# Mutating a minibinder against an SCP2 domain protein

The target is an SCP2 sterol-binding domain-containing protein from Actinomycetota: MTDATAEFFDALSQSGHEPLLEKAKGTVSFELTNGTRVECWLVTLENGDVNVSRKNAKADCTVRVNKDLFEAIAAGQANAMAAFLRGEVAIDGDMELMALFQRVFPGPPTKRPRRQNGGSVGRSS

The starting binder has 65 residues: SFMRLNRRYYLELVEVIRNTEGDEEDKFEAFMRKFRRLFPKHKVFKSFSRDELRSMFEDILRDVQ

Computed backbone of the complex, before any changes:
Amino acid sequence: MTDATAEFFDALSQSGHEPLLEKAKGTVSFELTNGTRVECWLVTLENGDVNVSRKNAKADCTVRVNKDLFEAIAAGQANAMAAFLRGEVAIDGDMELMALFQRVFPGPPTKRPRRQNGGSVGRSS
Amino acid sequence: SFMRLNRRYYLELVEVIRNTEGDEEDKFEAFMRKFRRLFPKHKVFKSFSRDELRSMFEDILRDVQ
Repeated sequence: MTDATAEFFDALSQSGHEPLLEKAKGTVSFELTNGTRVECWLVTLENGDVNVSRKNAKADCTVRVNKDLFEAIAAGQANAMAAFLRGEVAIDGDMELMALFQRVFPGPPTKRPRRQNGGSVGRSS
Repeated sequence: SFMRLNRRYYLELVEVIRNTEGDEEDKFEAFMRKFRRLFPKHKVFKSFSRDELRSMFEDILRDVQ
């Protein structure tokens, strides 16, 4: 129906500002492989402000990963750093930027109910 | 600096999880300790929070079982 990769980056771009990324400055290029094709997304980070473009440009950090795996990570079905440990993600350049950026991915499902806002009601989301 | 991590580091983390006696929390503590020893030169890996390390551990734990 729609492209989950494009949905992720469109949502990130429309948010415009990510407090989790306020300490990140620089560019991260995602090179997403899909068969023989490579799809490029460039993310520019400054003071929590996030800009996304389709430029294929040199970046401070380049992340190479299969598109299907990227979409699983973006959906919270796989952990980005665990995939890196398995050798499924190649990273070149400033790894600190990627370690900070990965915080925008959804958290993995927890086996315990997540505590938010200190809630103790039946639904504490 | 590196393109893809050598898979032997992943296998060492899996091995720690398998060989640590105790419950899941005991295995997680051993995982964290091993993780930090494997990557002492990478400041970014020292800065991962306990929650971030637990998320990694839980993802990897699915491979161990």

The site centres on the target's helical residues M81, A82, F84, L85 and R86. Nearby lie a strand carrying A90, I91 and D92, and a helical stretch carrying M95, E96, A99, Q102 and R103. The binder meets this surface with three helices, its N-terminal loop and the loop preceding helix 3.

All structures and binding outcomes here come from prediction rather than measurement. Each trial mutates the parent, meaning the best design so far, and is compared with it. Mutations are always in the binder, and residues numbered above 65 are always the target's.

## Trial 1: S55N and D63R

The S55N/D63R variant is predicted to gain affinity for the target. Both positions lie in helix 3. N55 rests against target P108, as serine did. R63 gives up the aspartate's salt bridge to target R86 and lies against that residue despite their like charges. Elsewhere, binder S1 gains a backbone hydrogen bond to D92, and binder K43 a salt bridge to E96. These may offset the lost pairing, but neither mutation can be credited alone. The variant becomes the parent.

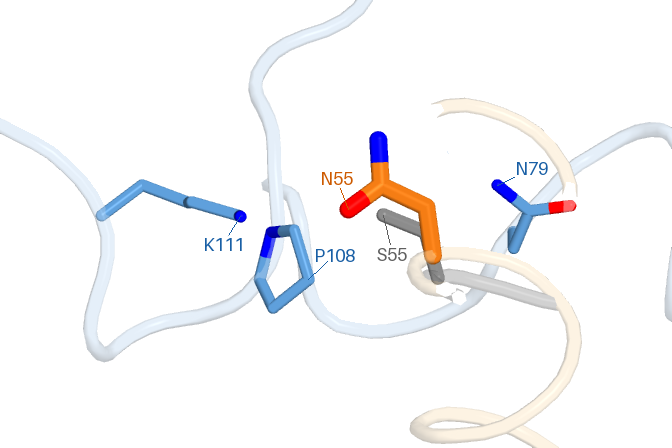
S55N near target N79, P108 and K111, with the old side chain gray, the new one orange and target residues blue. Throughout, dashed lines are the polar contacts of just the one model drawn; the text counts only contacts that most of the models share.

## Trial 2: F48L and E52D

Given F48L and E52D, predicted binding rises. In the loop before helix 3, F48 lay against target M81, whereas the smaller leucine only grazes the surface. In helix 3, D52 keeps the salt bridge to target R103, nestles against it and adds a hydrogen bond to Q102. The shorter acid may fit this polar patch better. Both mutations are carried into the new parent.

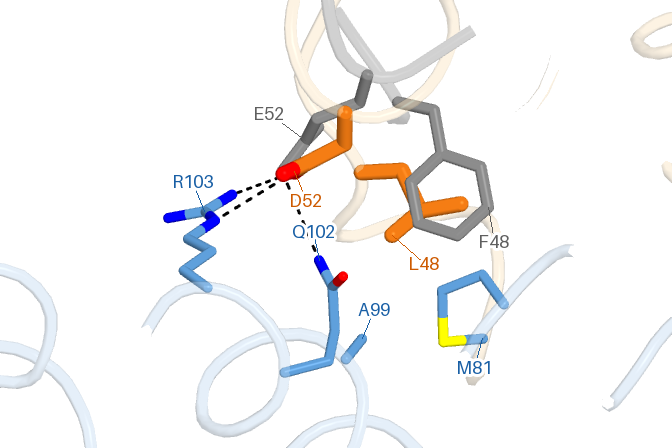
E52D and F48L beside target M81, A99, Q102 and R103.

## Trial 3: N6M and M56I

The N6M/M56I variant is expected to bind less strongly than the parent. M6, in the N-terminal loop, makes fuller contact with target L85 than asparagine did. I56, in helix 3, keeps M81 but trades L85 for A82. Meanwhile binder F2 leaves target T62, R64 and A90, a displacement that may outweigh the new hydrophobic contact. The parent is kept.

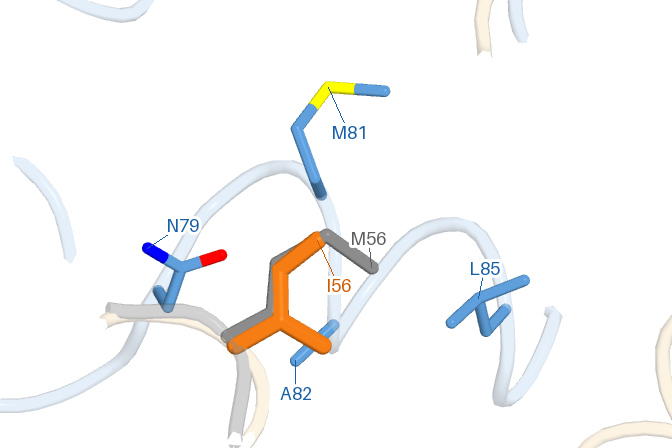
M56I among target N79, M81, A82 and L85.

## Trial 4: K43N and D59L

Introduced into the binder, K43N and D59L lower the predicted affinity. Loop residue 43 only brushes target E96 in either form. D59, in helix 3, hydrogen-bonds to the backbone of target N79 and forms a salt bridge with R86. Leucine can do neither, and its contacts with Q77, A78, N79 and P108 apparently fail to compensate. Neither mutation is retained.

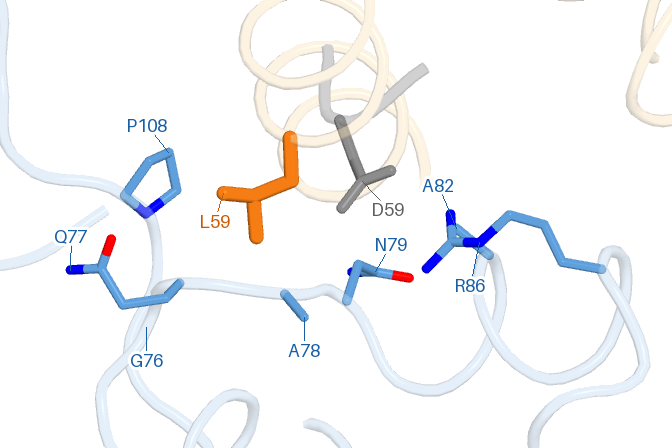
D59L with target Q77, A78, N79, A82, R86 and P108.

## Trial 5: Y10F and R62D

Modelled binding after Y10F and R62D is weaker. F10, in helix 1, lacks the hydroxyl but still lies against target L85 and R86. D62, in helix 3, exchanges contact with P108 for a salt bridge to target R114. Binder V44 and F45 lose their hold on F84 and L85 respectively, so the new charge pair may come at the expense of hydrophobic packing. The parent stands.

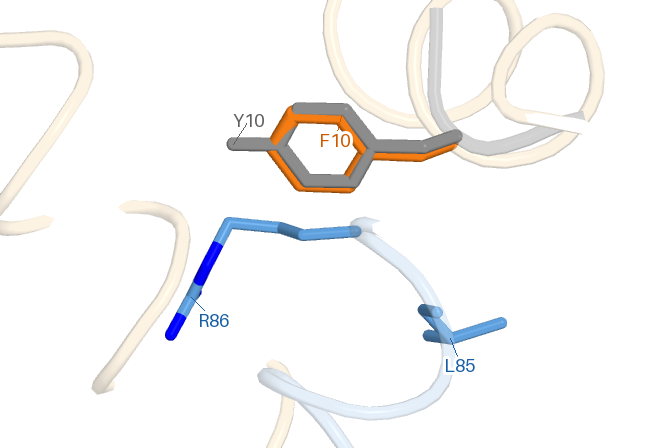
Y10F beside target L85 and R86.

## Trial 6: M3Q and D51R

The M3Q/D51R variant is predicted to keep about the parent's affinity. In the N-terminal loop, Q3 loses target F84 but retains M95 and the backbone hydrogen bond to I91, which needs no particular side chain. Residue 51, in helix 3, has no lasting target contact with either charge, which may explain the tolerance. The parent is unchanged.

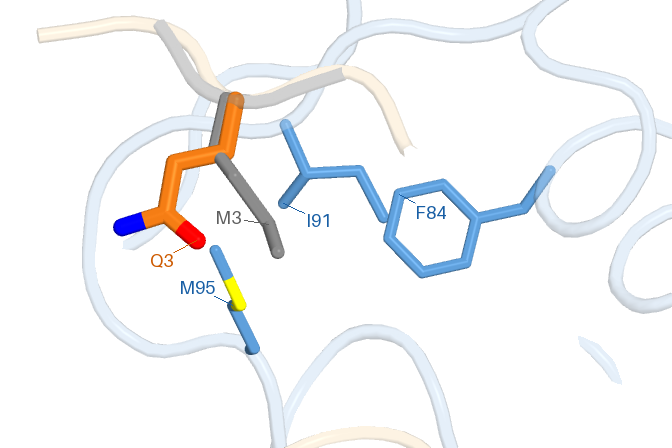
M3Q near target F84, I91 and M95.

## Trial 7: R4E and V44A

With R4E and V44A, computed binding drops. R4, in the N-terminal loop, hydrogen-bonds to the backbone of target G87 and leans on A90. Glutamate cannot donate that bond and disengages. In the loop before helix 3, A44 keeps M95 and touches E96, but no longer reaches F84. The binder repositions and its F2 leaves the target strands, with either mutation a possible cause. Both are discarded.

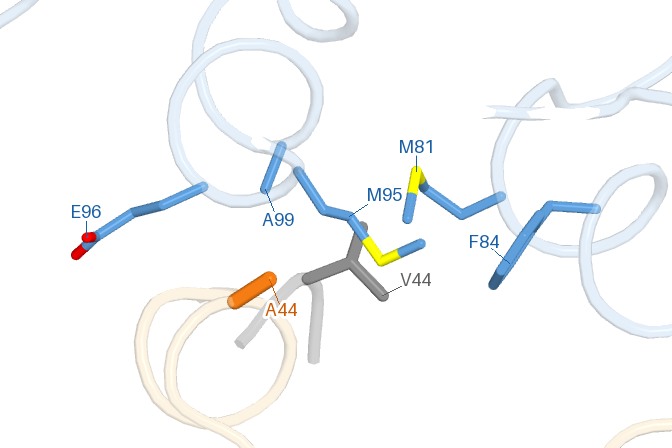
V44A with target M81, F84, M95, E96 and A99.

## Trial 8: Y10F and L48I

The Y10F/L48I variant binds less strongly than the parent in the model. F10 again keeps target L85 and R86, and I48 settles against M81. However, binder V44 loses F84 and M95, and binder F45 loses L85. Similar losses accompanied Y10F in trial 5, hinting that the hydroxyl matters indirectly, although the mutation is never tested alone. The parent remains.

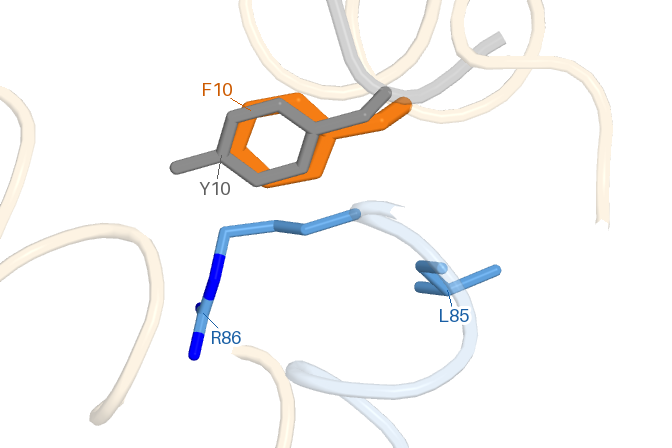
Y10F against target L85 and R86.

## Trial 9: L5E and Y10E

Together, L5E and Y10E severely compromise the predicted affinity. L5, in the N-terminal loop, covers target F84 and L85, and glutamate abandons both. E10 stays against L85 and R86 but forms no salt bridge with the arginine. The binder moves, dislodging its F2. Placing acids against a hydrophobic patch probably costs much, since charged groups resist losing their water. The variant is dropped.

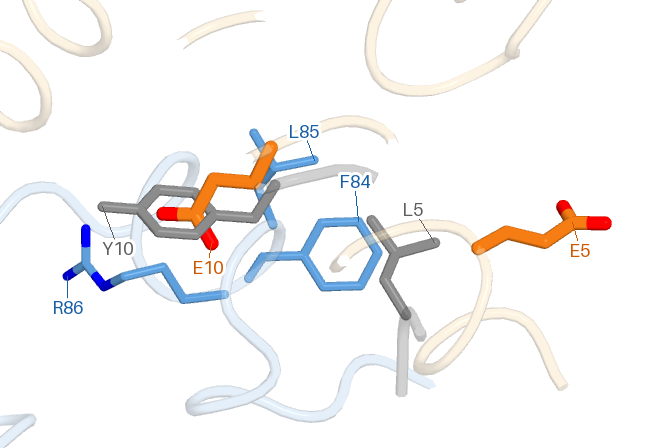
Y10E and L5E near target F84, L85 and R86.

## Trial 10: K43E and S49D

Predicted binding after K43E and S49D is about the same. Both sit in the loop before helix 3. E43 leaves the edge of target E96 for M95. Where serine skimmed target R103, D49 forms salt bridges with R103 and R115. Binder F35 loses L85, however, and exposed salt bridges often yield little because water competes for the charges. The parent is kept.

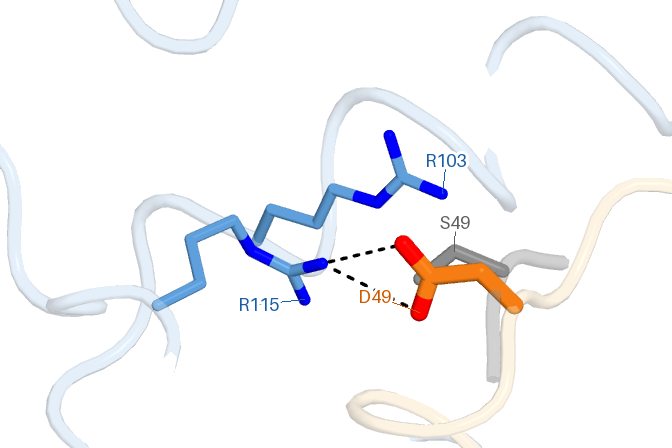
S49D with target R103 and R115.

## Trial 11: K43L and N55S

The K43L/N55S variant is expected to roughly match the parent's affinity. L43 makes no stable target contact, and the loop exchanges some packing on F84 and L85 for backbone hydrogen bonds to E96. Residue 55 now only grazes target N79, whether asparagine or serine. Restoring serine without evident cost suggests that N55 is not essential to the gain in trial 1. Neither change is adopted.

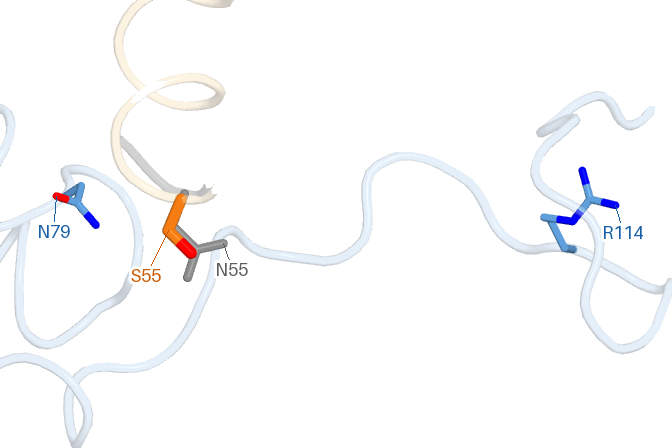
N55S near target N79 and R114.

## Trial 12: Y10I and K43V

Given Y10I and K43V, modelled binding falls. I10 still meets target L85 and R86, and V43 stays at the fringe of E96, so the contacts do not explain the loss. Because other replacements at 43 appear in neutral variants, removing the tyrosine is the likelier cause. The parent stands.

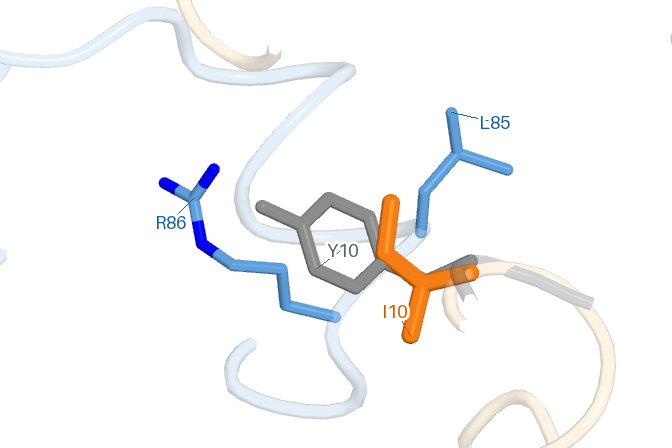
Y10I beside target L85 and R86.

## Trial 13: M3I and L5Y

The M3I/L5Y variant is predicted to bind less strongly than the parent. I3 retains target M95 and the I91 backbone bond but loses F84, much as Q3 did without penalty. Y5 still covers F84 and L85, yet binder L13 and F35 lose L85, and V44 loses F84. The larger ring may crowd out its neighbours. Neither mutation is kept.

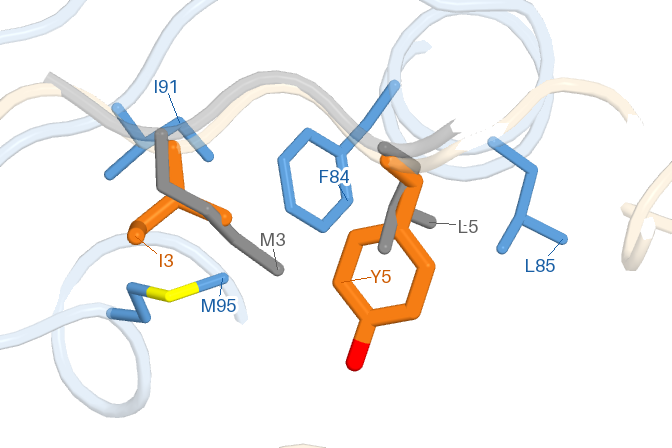
M3I and L5Y with target F84, L85, I91 and M95.

## Trial 14: F35Y and M56I

Introduced together, F35Y and M56I leave the computed affinity about level. Y35, in helix 2, loses the contact phenylalanine made with target L85. I56 again trades L85 for A82, and binder L13 also lets go of L85. Some thinning of this packing thus seems tolerable, which points toward N6M as the liability in trial 3. The parent is unchanged.

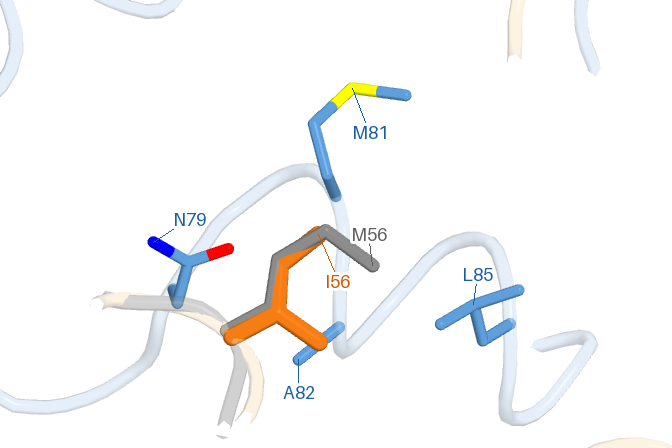
M56I near target N79, M81, A82 and L85.

## Trial 15: Y10W and D51E

Predicted binding after Y10W and D51E is weaker. W10 touches target L85 and R86 as tyrosine does, and residue 51 remains out of contact. The contacts offer no explanation, but the earlier tolerance of arginine at 51 suggests that the bulkier ring fits less well. The parent remains.

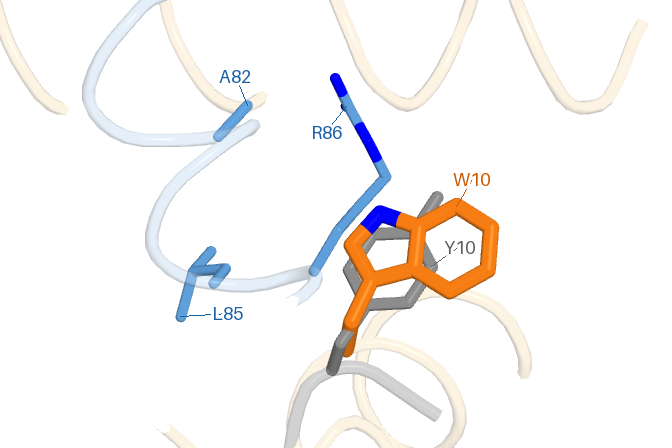
Y10W with target A82, L85 and R86.

## Trial 16: F2W and L13A

The F2W/L13A variant is expected to lose affinity. F2, in the N-terminal loop, lies across target T62, R64, A90, I91 and D92, whereas tryptophan moves to M95. A13, in helix 1, no longer reaches L85. The binder reorients, losing its hydrogen bonds to the backbones of I91 and G87. An oversized ring, a gap beside L85 or both could be responsible. The variant is discarded.

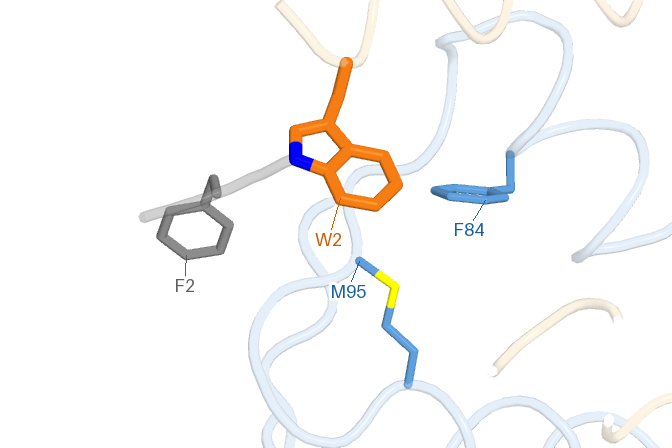
F2W near target F84 and M95, with the old binder overlaid on the new pose.

## Trial 17: L13D and D52N

With L13D and D52N, predicted binding drops sharply. D13 puts a charge where leucine met target L85, and hardly reaches it. N52 keeps the hydrogen bond to target Q102 but, being neutral, loses the R103 salt bridge. The binder sits differently, with its F2 displaced to F84 and M95. Hydrophobic and electrostatic support are probably both undermined, and the parent is kept.

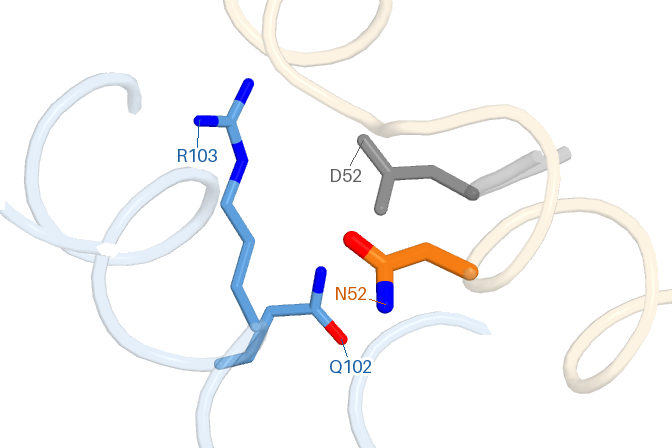
D52N beside target Q102 and R103.

## Trial 18: V44L and L48F

In the model, the V44L/L48F variant binds about as strongly as the parent. L44 extends beyond target F84 and M95 to M81, I91, M98 and A99, while the restored F48 rests against M81 and A99. This broader packing brings no clear gain. The tolerated reversal at 48 also hints that E52D matters more in trial 2, though V44L could mask a cost. The parent stands.

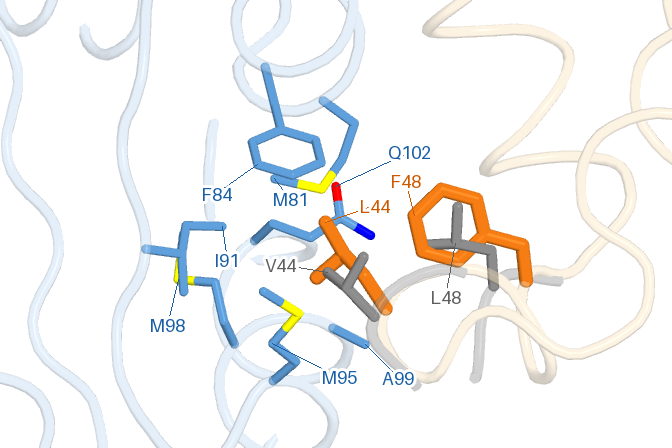
V44L and L48F among target M81, F84, I91, M95, M98, A99 and Q102.

## Trial 19: M3I and L5E

Introduced into the parent, M3I and L5E reduce the predicted affinity. Neither new residue holds the target: position 3 loses F84, M95 and the I91 backbone bond, and position 5 loses F84 and L85. Binder F2 also slips from the strands. Since I3 kept its backbone bond in trial 13, the charge at 5 is the likelier disruptor. Neither mutation is retained.

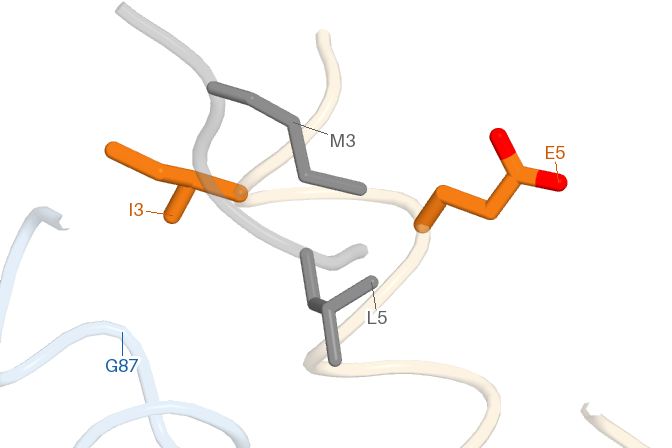
M3I and L5E near target G87, with the old binder overlaid on the new pose.

## The final design

The best design overall comes from trial 2 and carries F48L, E52D, S55N and D63R. It is predicted to bind far better than the starting binder, with a confidently modelled interface.

Its sequence is: SFMRLNRRYYLELVEVIRNTEGDEEDKFEAFMRKFRRLFPKHKVFKSLSRDDLRNMFEDILRRVQ

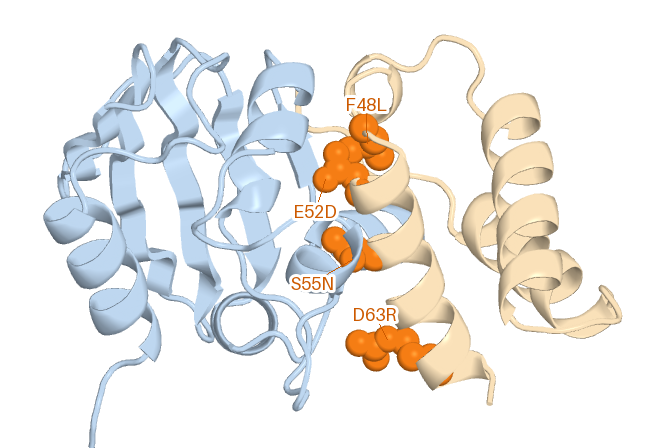
The final complex, with the target pale blue, the binder pale orange and side chains that differ from the start as orange spheres.

## What this target wants from a binder

Because the mutations come in pairs, single-position preferences are inferences. The predictions favor a hydrophobic cover over target M81, F84 and L85, supplied by binder L5, Y10, L13, F35, F39, V44, F45 and M56. Leucine is preferred at 5 and 13, and tyrosine at 10, where every variant with a replacement fares worse. Positions 35, 44 and 56 accept some conservative changes.

The predictions also favor an N-terminal loop held along the target's strand, with phenylalanine at 2, a backbone hydrogen bond from residue 3 to I91, and arginine at 4 reaching G87. Helix 3 is best served by aspartates at 52 and 59, paired with target R103 and R86. Binder positions 43, 51 and 55 appear permissive.

The changes to avoid are acids against the hydrophobic patch, larger rings at 2, 5 or 10, and loss of either key aspartate. Additional salt bridges or wider packing do not by themselves promise stronger predicted binding, especially when binder F2 is displaced.